A binder for this site on bacterial 4-oxalocrotonate tautomerase faced a mixed chemical problem. Aromatic and aliphatic side chains lay among asparagine and glutamine amides and stretches of accessible backbone, so covering the nonpolar surface also meant accommodating polar groups that would otherwise bond to water. A helical minibinder of 71 residues was varied against this surface one mutation at a time, and each variant was compared with the reference, the best design up to that point. All structures and binding changes described here were computational predictions, not experimental observations.

Target sequence: MPLTLTLTEGVLPAGQEQLAFTRLSDAMIKWHGWTGNAAITANIVGSIHILPVSQTFSGSQPASVAFVEWKVPAFAFSSREIQSGYIEEATSIIHAMSGGRQPRERIWVNVVHAVDGAWGIGGMALTNAQLAG

Starting binder sequence: SYTPATNFQKLLTLIAAVSRGEPEATVLRIANDFQRALDRALRKGELSPKRKRAYERAIRVILRHYDRMRQ

Folding the sequences together gives this model.
Amino acid sequence: MPLTLTLTEGVLPAGQEQLAFTRLSDAMIKWHGWTGNAAITANIVGSIHILPVSQTFSGSQPASVAFVEWKVPAFAFSSREIQSGYIEEATSIIHAMSGGRQPRERIWVNVVHAVDGAWGIGGMALTNAQLAG
Amino acid sequence: SYTPATNFQKLLTLIAAVSRGEPEATVLRIANDFQRALDRALRKGELSPKRKRAYERAIRVILRHYDRMRQ
Repeated sequence: MPLTLTLTEGVLPAGQEQLAFTRLSDAMIKWHGWTGNAAITANIVGSIHILPVSQTFSGSQPASVAFVEWKVPAFAFSSREIQSGYIEEATSIIHAMSGGRQPRERIWVNVVHAVDGAWGIGGMALTNAQLAG
Repeated sequence: SYTPATNFQKLLTLIAAVSRGEPEATVLRIANDFQRALDRALRKGELSPKRKRAYERAIRVILRHYDRMRQ
């Protein structure tokens, strides 16, 4: 389940980006009730991208941003309770860690399911039925 | 109970063993444990026959991939 965290430089205090990634990941696990599932936890992969303000935009103008992007299997992130609760918590994590300085309207949380048959891991392609039945 | 998350945990365990190139005895043990979990779930009414067949197809995809890696 790939997690990508993209931040304008300075949105978070220096050296706090890995802690943010960990908190965003732990919240995803918590909302799904997967606490203690070592196989699922080990399958959270991802990256952190820090960009200068000259490379991040709002309305075609330089602006500070935070993007939290997930790709999840078909059974995950599928209830309104999980969707609403995680998106609010993930937004609040980034906002609080920024000292309240990153505007919430420039914190984006988006979670994507692959098209049916396109969940690829280890060179294997899985269908929604194979993931969720 | 046997949920899609339970099934995904079993899938990830098998995929990891295959991807690491674990010995055939290890891969087959994990696949057999997974199959037994599906058989138990069906008996307990926690899994429909249709869902069981879909999950068994996933096991076959992973084992075919393992066989191709070793050819």

The starting design, which served as the first reference, met the target with helices 1 and 3. On helix 1, Pro4, Ala5 and Phe8 faced a nonpolar region that included the target's Trp34, Ile40 and Phe75, and Gln9, Leu12 and Ile15 continued the contact surface. On helix 3, Arg51, Ala54, Tyr55 and Ala58 lay along the target's C-terminal segment, from Ala129 to Gly133, while Ile62 and His65 reached its Met124.

## Variant 1: position 5

Mutating alanine 5 to glycine in helix 1 was predicted to destabilize the complex severely. The alanine methyl group had rested against the target's Trp34, and without it the binder could not be placed reliably. Glycine both removes that nonpolar contact and makes a helix more flexible, so either effect may have contributed.

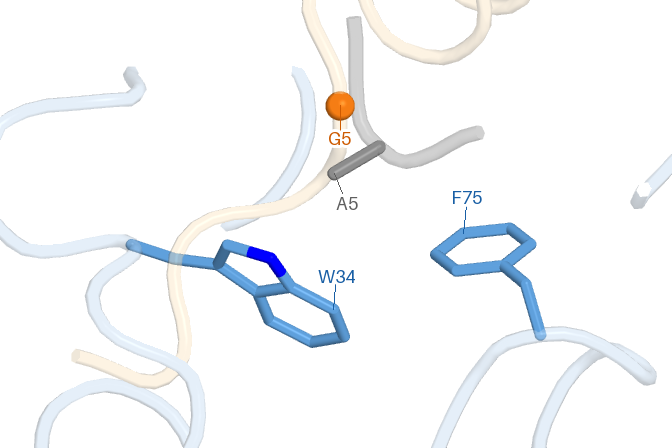
Alanine 5 to glycine, overlaid on the reference pose near Trp34 and Phe75, with the old side chain in gray, the new residue in orange and target residues in blue. Here and below, any dashes link polar atoms that lie close in one sampled model; only those that persist from model to model count as bonds in the text.

## Variant 2: position 4

The variant carrying proline 4 to leucine came out far behind in the prediction. Pro4, near the beginning of helix 1, had packed against the target's Phe75. No dependable arrangement emerged for leucine, which suggested that a longer, flexible hydrocarbon could not stand in for the compact ring.

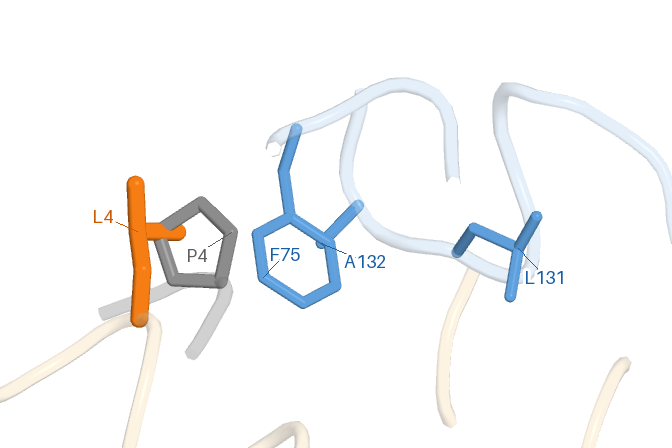
Proline 4 to leucine, with target residues Phe75, Leu131 and Ala132.

## Variant 3: position 7

Predicted affinity decreased sharply on changing asparagine 7 to leucine. This helix 1 residue had only grazed the target's Gln130 and Leu131, and the variant's binding geometry was uncertain, so the contacts did not explain the size of the loss. A polar amide may simply have suited the nearby target backbone better than a hydrocarbon.

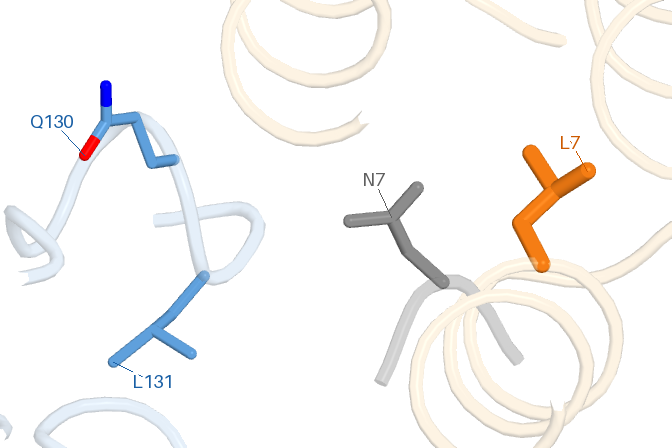
Asparagine 7 to leucine, beside the target's Gln130 and Leu131.

## Variant 4: position 13

Changing threonine 13 to histidine left the prediction essentially unchanged. Thr13, on helix 1, had made marginal contact with the target's Ala39, and histidine found no consistent partner. The position appeared to lie at the edge of the interface, and threonine was retained.

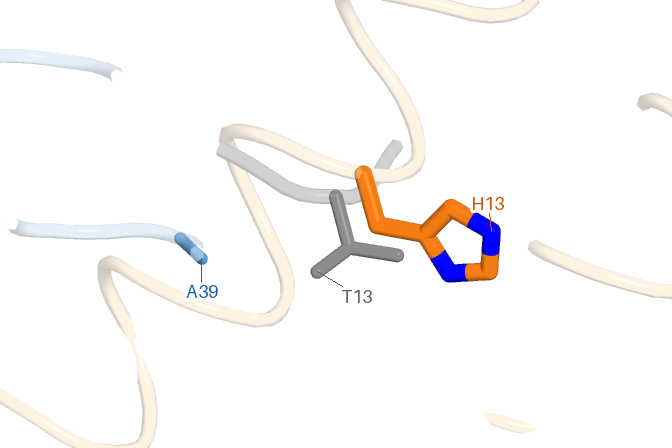
Threonine 13 to histidine, shown with Ala39 of the target.

## Variant 5: position 54

On helix 3, alanine 54 to valine was disfavored by the calculation. Ala54 had sat against the target's Ala129, whereas the valine variant had no well-defined bound position. A contact between alanines allows helices to approach closely, and a side chain branched at the beta carbon may have held them apart.

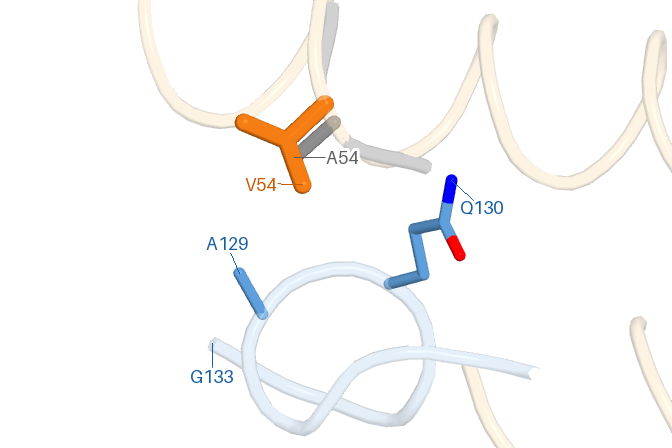
Alanine 54 to valine, near target residues Ala129, Gln130 and Gly133.

## Variant 6: position 4

The calculation strongly disfavored proline 4 to tyrosine. An aromatic ring could in principle have stacked on the target's Phe75, where proline had rested, but no trustworthy complex was obtained. Together with the leucine result, this pointed to limited room or to a role for proline in shaping the start of the helix.

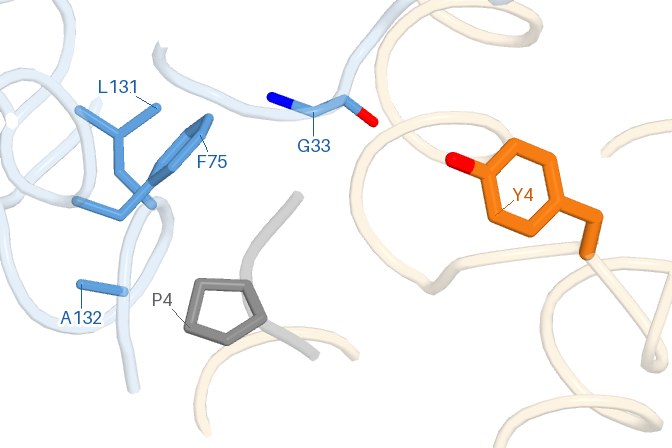
Proline 4 to tyrosine, superimposed on the reference pose, with the target's Gly33, Phe75, Leu131 and Ala132.

## Variant 7: position 58

Alanine 58 to lysine caused a large decrease in predicted affinity. The small helix 3 residue had lain against the target's Gln130, and the lysine variant's placement remained unresolved. A long, charged side chain probably fitted poorly at such close range, where it might also have had to shed water.

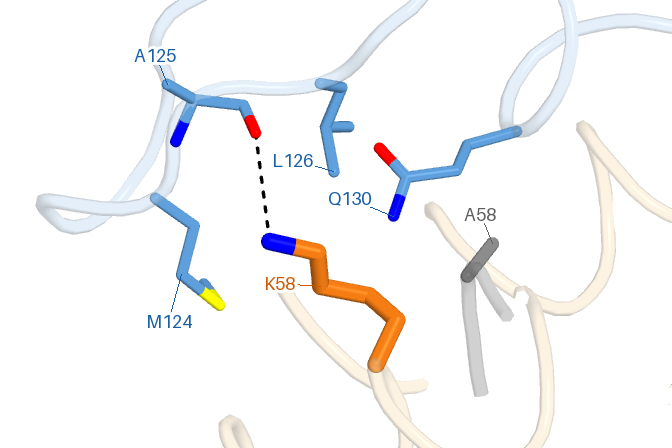
Alanine 58 to lysine, with Met124, Leu126 and Gln130 of the target.

## Variant 8: position 55

With tyrosine 55 to histidine, the design came out about level in the prediction. On helix 3, Tyr55 had contacted the target's Gln130, Ala132 and Gly133 and formed a hydrogen bond to the Ala132 backbone. Histidine still touched Ala132 but bonded to the backbone of Ala129 and Gln130 instead. The two arrangements seemed to be of similar value, and the reference kept tyrosine.

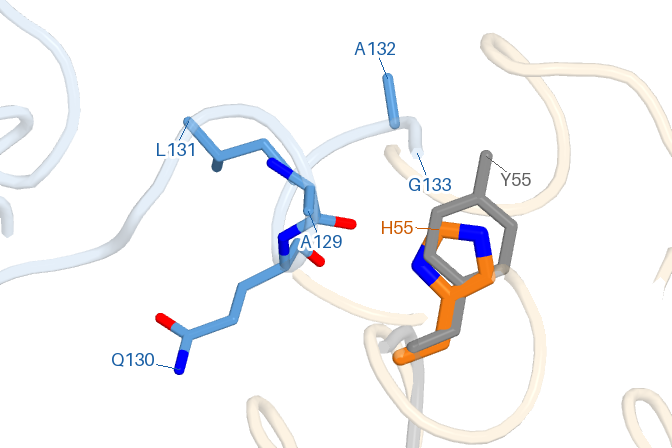
Tyrosine 55 to histidine, along the target segment from Ala129 to Gly133.

## Variant 9: position 8

Truncating phenylalanine 8 to alanine was predicted to destabilize the complex greatly. From helix 1, the ring had reached the target's Ile40, Pro73, Phe75 and Leu131, bridging residues far apart in sequence. The alanine variant lacked a convincing binding mode, consistent with the removal of a hydrophobic anchor.

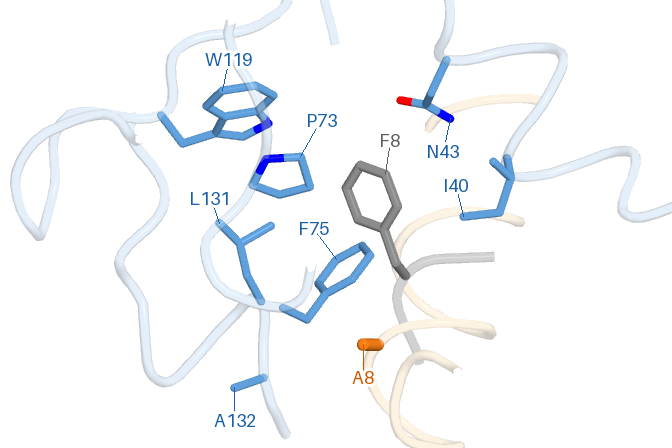
Phenylalanine 8 to alanine, among target residues including Ile40, Pro73, Phe75 and Leu131.

## Variant 10: position 9

Predicted affinity decreased when the mutation was glutamine 9 to tyrosine. Gln9, on helix 1, had hydrogen-bonded to the target's Asn37 while lying against that residue and Ala39. Tyrosine's contacts could not be assigned with confidence. Although it offers a hydroxyl group, its rigid ring may have been too large to present that group to Asn37.

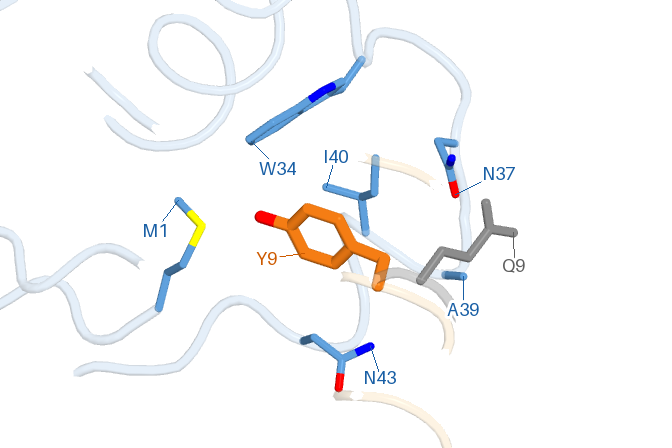
Glutamine 9 to tyrosine, near the target's Trp34, Asn37, Ala39 and Ile40.

## Variant 11: position 5

Alanine 5 to tyrosine put the design far behind in the prediction. The modelled contact between Ala5 and the target's Trp34 gave way to a poorly determined complex. Since glycine had also fared badly, the site appeared to need a small nonpolar group while leaving little room for a ring.

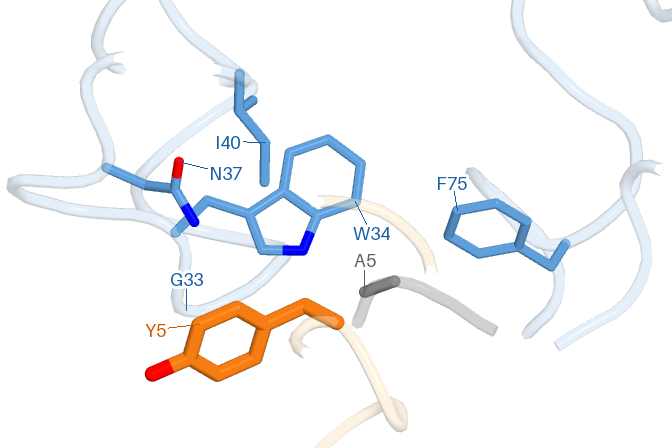
Alanine 5 to tyrosine, laid onto the reference pose, with target residues Trp34, Asn37, Ile40 and Phe75.

## Variant 12: position 9

Glutamine 9 to leucine was heavily disfavored by the calculation. Leucine's side chain could not replace the hydrogen bond to the target's Asn37, and the variant had no reliable docked structure. The penalty exceeded that of tyrosine, hinting that polarity mattered here as well as size.

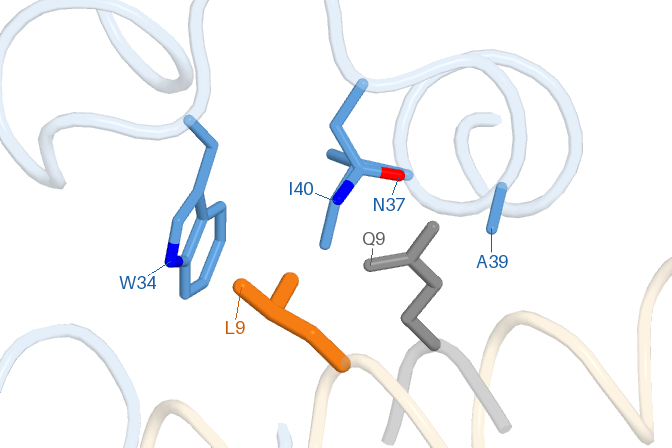
Glutamine 9 to leucine, beside Trp34, Asn37, Ala39 and Ile40 of the target.

## Variant 13: position 15

Farther along helix 1, isoleucine 15 to tyrosine was predicted to destabilize the complex. Ile15 had met the target's strand residues Ile121 and Met124, a natural match of nonpolar side chains. The variant's orientation was left in doubt, but a longer, flat side chain with a polar tip plausibly fitted this patch less well.

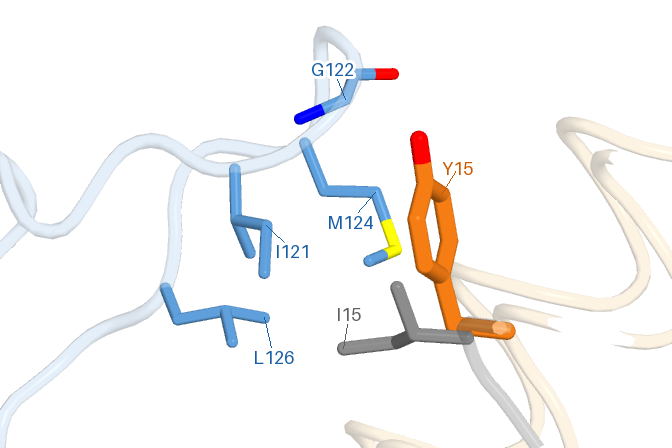
Isoleucine 15 to tyrosine, with the target's Ile121, Gly122, Met124 and Leu126.

## Variant 14: position 58

Changing alanine 58 to tyrosine decreased predicted affinity steeply. As with lysine, no credible new arrangement replaced alanine's packing against the target's Gln130. Similar penalties from charged and aromatic side chains suggested that their shared bulk was the problem.

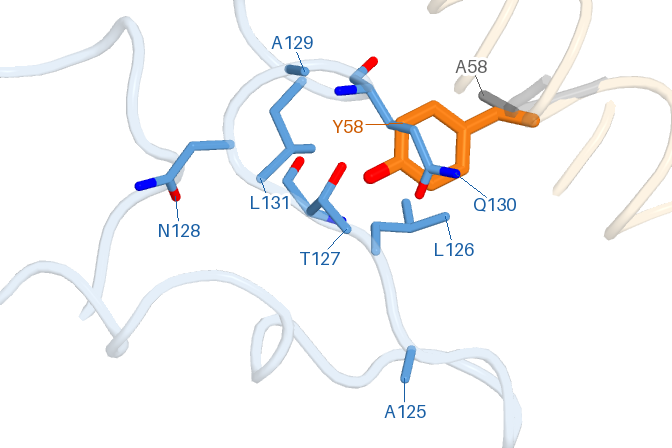
Alanine 58 to tyrosine, overlaid on the reference pose, with target residues Ala125 through Leu131.

## Variant 15: position 9

Glutamine 9 to serine was strongly favored by the calculation. Serine kept the hydrogen bond to the target's Asn37 while giving up glutamine's packing against Asn37 and Ala39, so added contact at this position could not account for the gain.

Read alongside tyrosine and leucine, the result suggested a preference for a short polar side chain. Serine may have supplied the bond with less crowding, and it has fewer rotatable bonds to immobilize than glutamine. This variant became the reference.

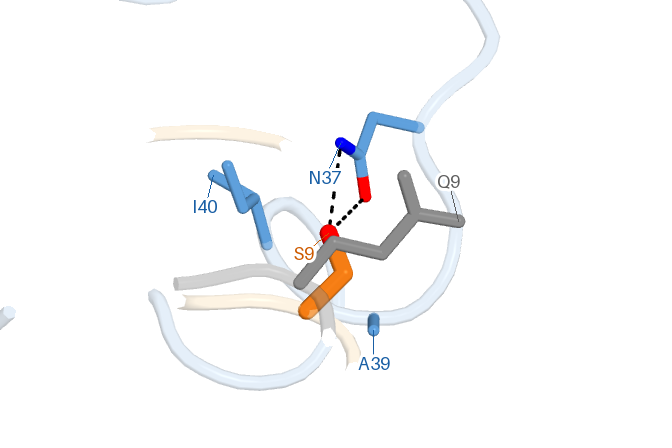
Glutamine 9 to serine, near target residues Asn37, Ala39 and Ile40.

## Variant 16: position 55

In the design carrying Ser9, tyrosine 55 to alanine increased predicted affinity. Tyrosine's packing on the target's Gln130, Ala132 and Gly133 and its bond to the Ala132 backbone disappeared, leaving alanine just brushing Gly133. The binder's Arg51 also lost a hydrogen bond to the Ala132 backbone.

The gains appeared on helix 1, where Pro4 now met the target's Ala132 and Asn7 hydrogen-bonded to the backbone of the target's Gln130 and Leu131. Removing the ring may have let this segment settle against helix 1, which histidine, itself a ring, would presumably not have allowed. Ala55 was carried forward with Ser9.

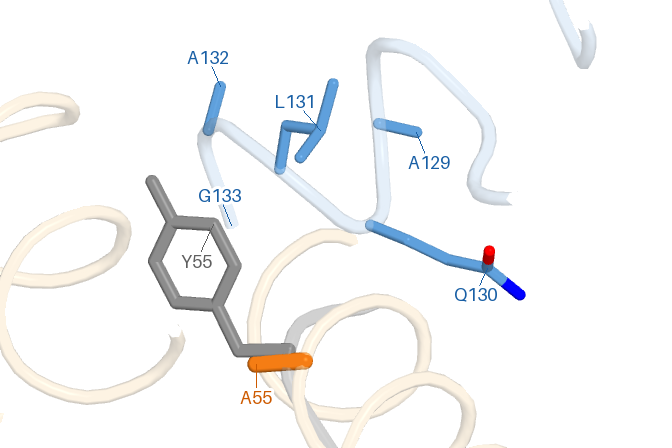
Tyrosine 55 to alanine, beside the target's Ala129 through Gly133.

## Variant 17: position 8

Against the updated reference, phenylalanine 8 to valine came out far behind in the prediction. Phe8 had contacted the target's Met1, Ile40, Pro73, Phe75 and Leu131, of which valine reached only Phe75. The binder's Val61 also lost contact with the target's Leu126. Nonpolar character alone seemed insufficient without the reach and breadth of the ring.

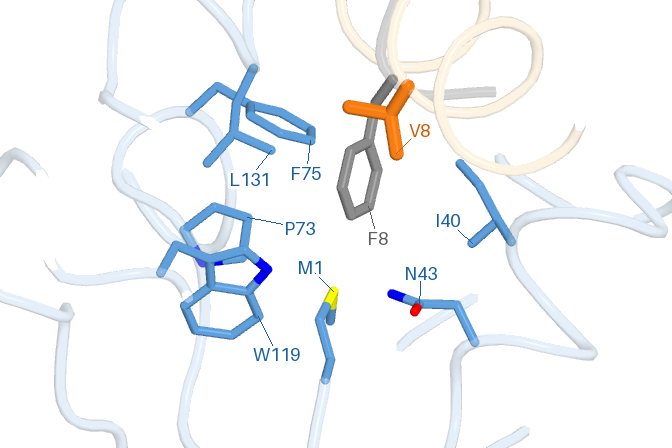
Phenylalanine 8 to valine, with target residues including Met1, Ile40, Pro73, Phe75 and Leu131.

## Variant 18: position 57

Arginine 57 to serine, on helix 3, was predicted to stabilize the complex. Arginine had only skimmed the target's Gln130, whereas serine formed a hydrogen bond to it. A hydroxyl group held close to the helix was probably better placed for this nearby partner than a charged group at the end of a long chain. Ser57 joined Ser9 and Ala55 in the reference.

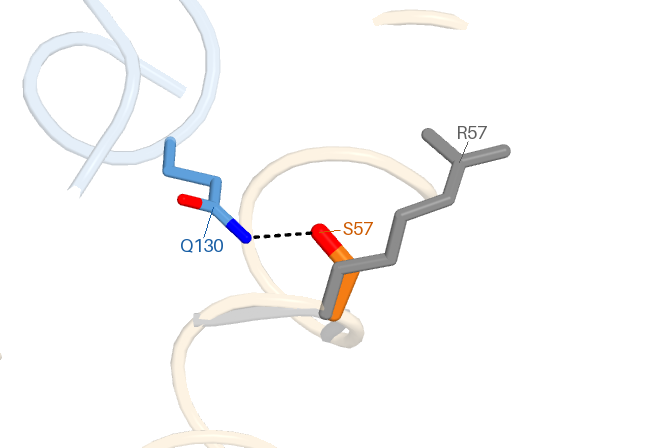
Arginine 57 to serine, shown with Gln130 of the target.

## Variant 19: position 8

Phenylalanine 8 to alanine, repeated in this background, decreased predicted affinity. Alanine still touched the target's Phe75, but packing on Met1, Ile40, Pro73 and Leu131 was lost, as was a backbone-to-backbone hydrogen bond with Leu131. The penalty was smaller than in the starting design, perhaps because the retained mutations together helped to hold the binder in place. Phe8 was kept.

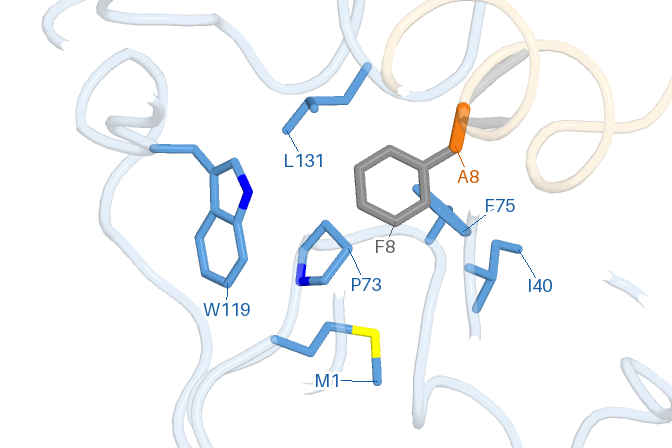
Phenylalanine 8 to alanine, among the target's Met1, Ile40, Pro73, Phe75, Trp119 and Leu131.

## The resulting design and the preferences of the site

The best design overall was variant 18, which combined glutamine 9 to serine, tyrosine 55 to alanine and arginine 57 to serine. It came out far ahead of the starting design in the prediction, and its interface was modelled with confidence.

Final binder sequence: SYTPATNFSKLLTLIAAVSRGEPEATVLRIANDFQRALDRALRKGELSPKRKRAAESAIRVILRHYDRMRQ

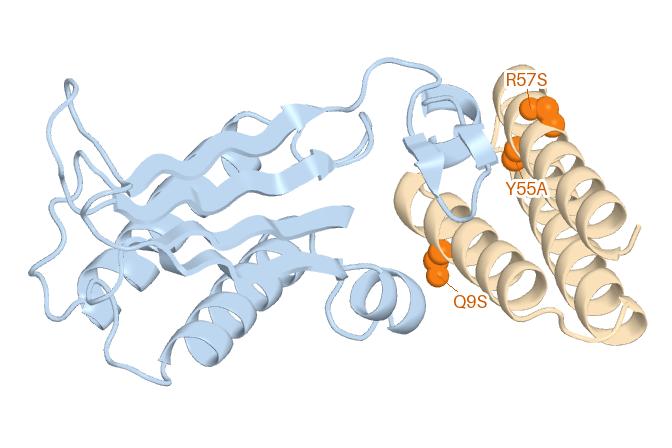
The whole final complex, with the target in pale blue, the binder in pale orange and the side chains that differ from the start as orange spheres.

The predictions favored a large aromatic anchor at binder position 8, set among the target's Met1, Ile40, Pro73, Phe75 and Leu131. Compact nonpolar residues supported it, with Pro4 on the target's Phe75 and Ala5 on its Trp34, while the aliphatic Ile15 covered its Ile121 and Met124. The binder's Leu11, Leu12, Arg51, Ile62 and His65 also contributed contacts, but their preferences were not tested.

Against the polar parts of the site, the calculation preferred short hydrogen-bonding side chains: Ser9 for the target's Asn37, Ser57 for its Gln130, and Asn7 for the backbone of its Gln130 and Leu131. Where helix 3 ran along the target's C-terminal segment, alanine was favored at binder positions 54, 55 and 58.

The changes to avoid, according to the predictions, were shrinking the anchor, putting glycine at position 5, replacing the polar residues at 7 or 9 with leucine, and adding bulk at 4, 5, 9, 15, 54 or 58. Predicted affinity was highest when the aromatic anchor was accompanied by small side chains matched to the polarity of the surface they faced.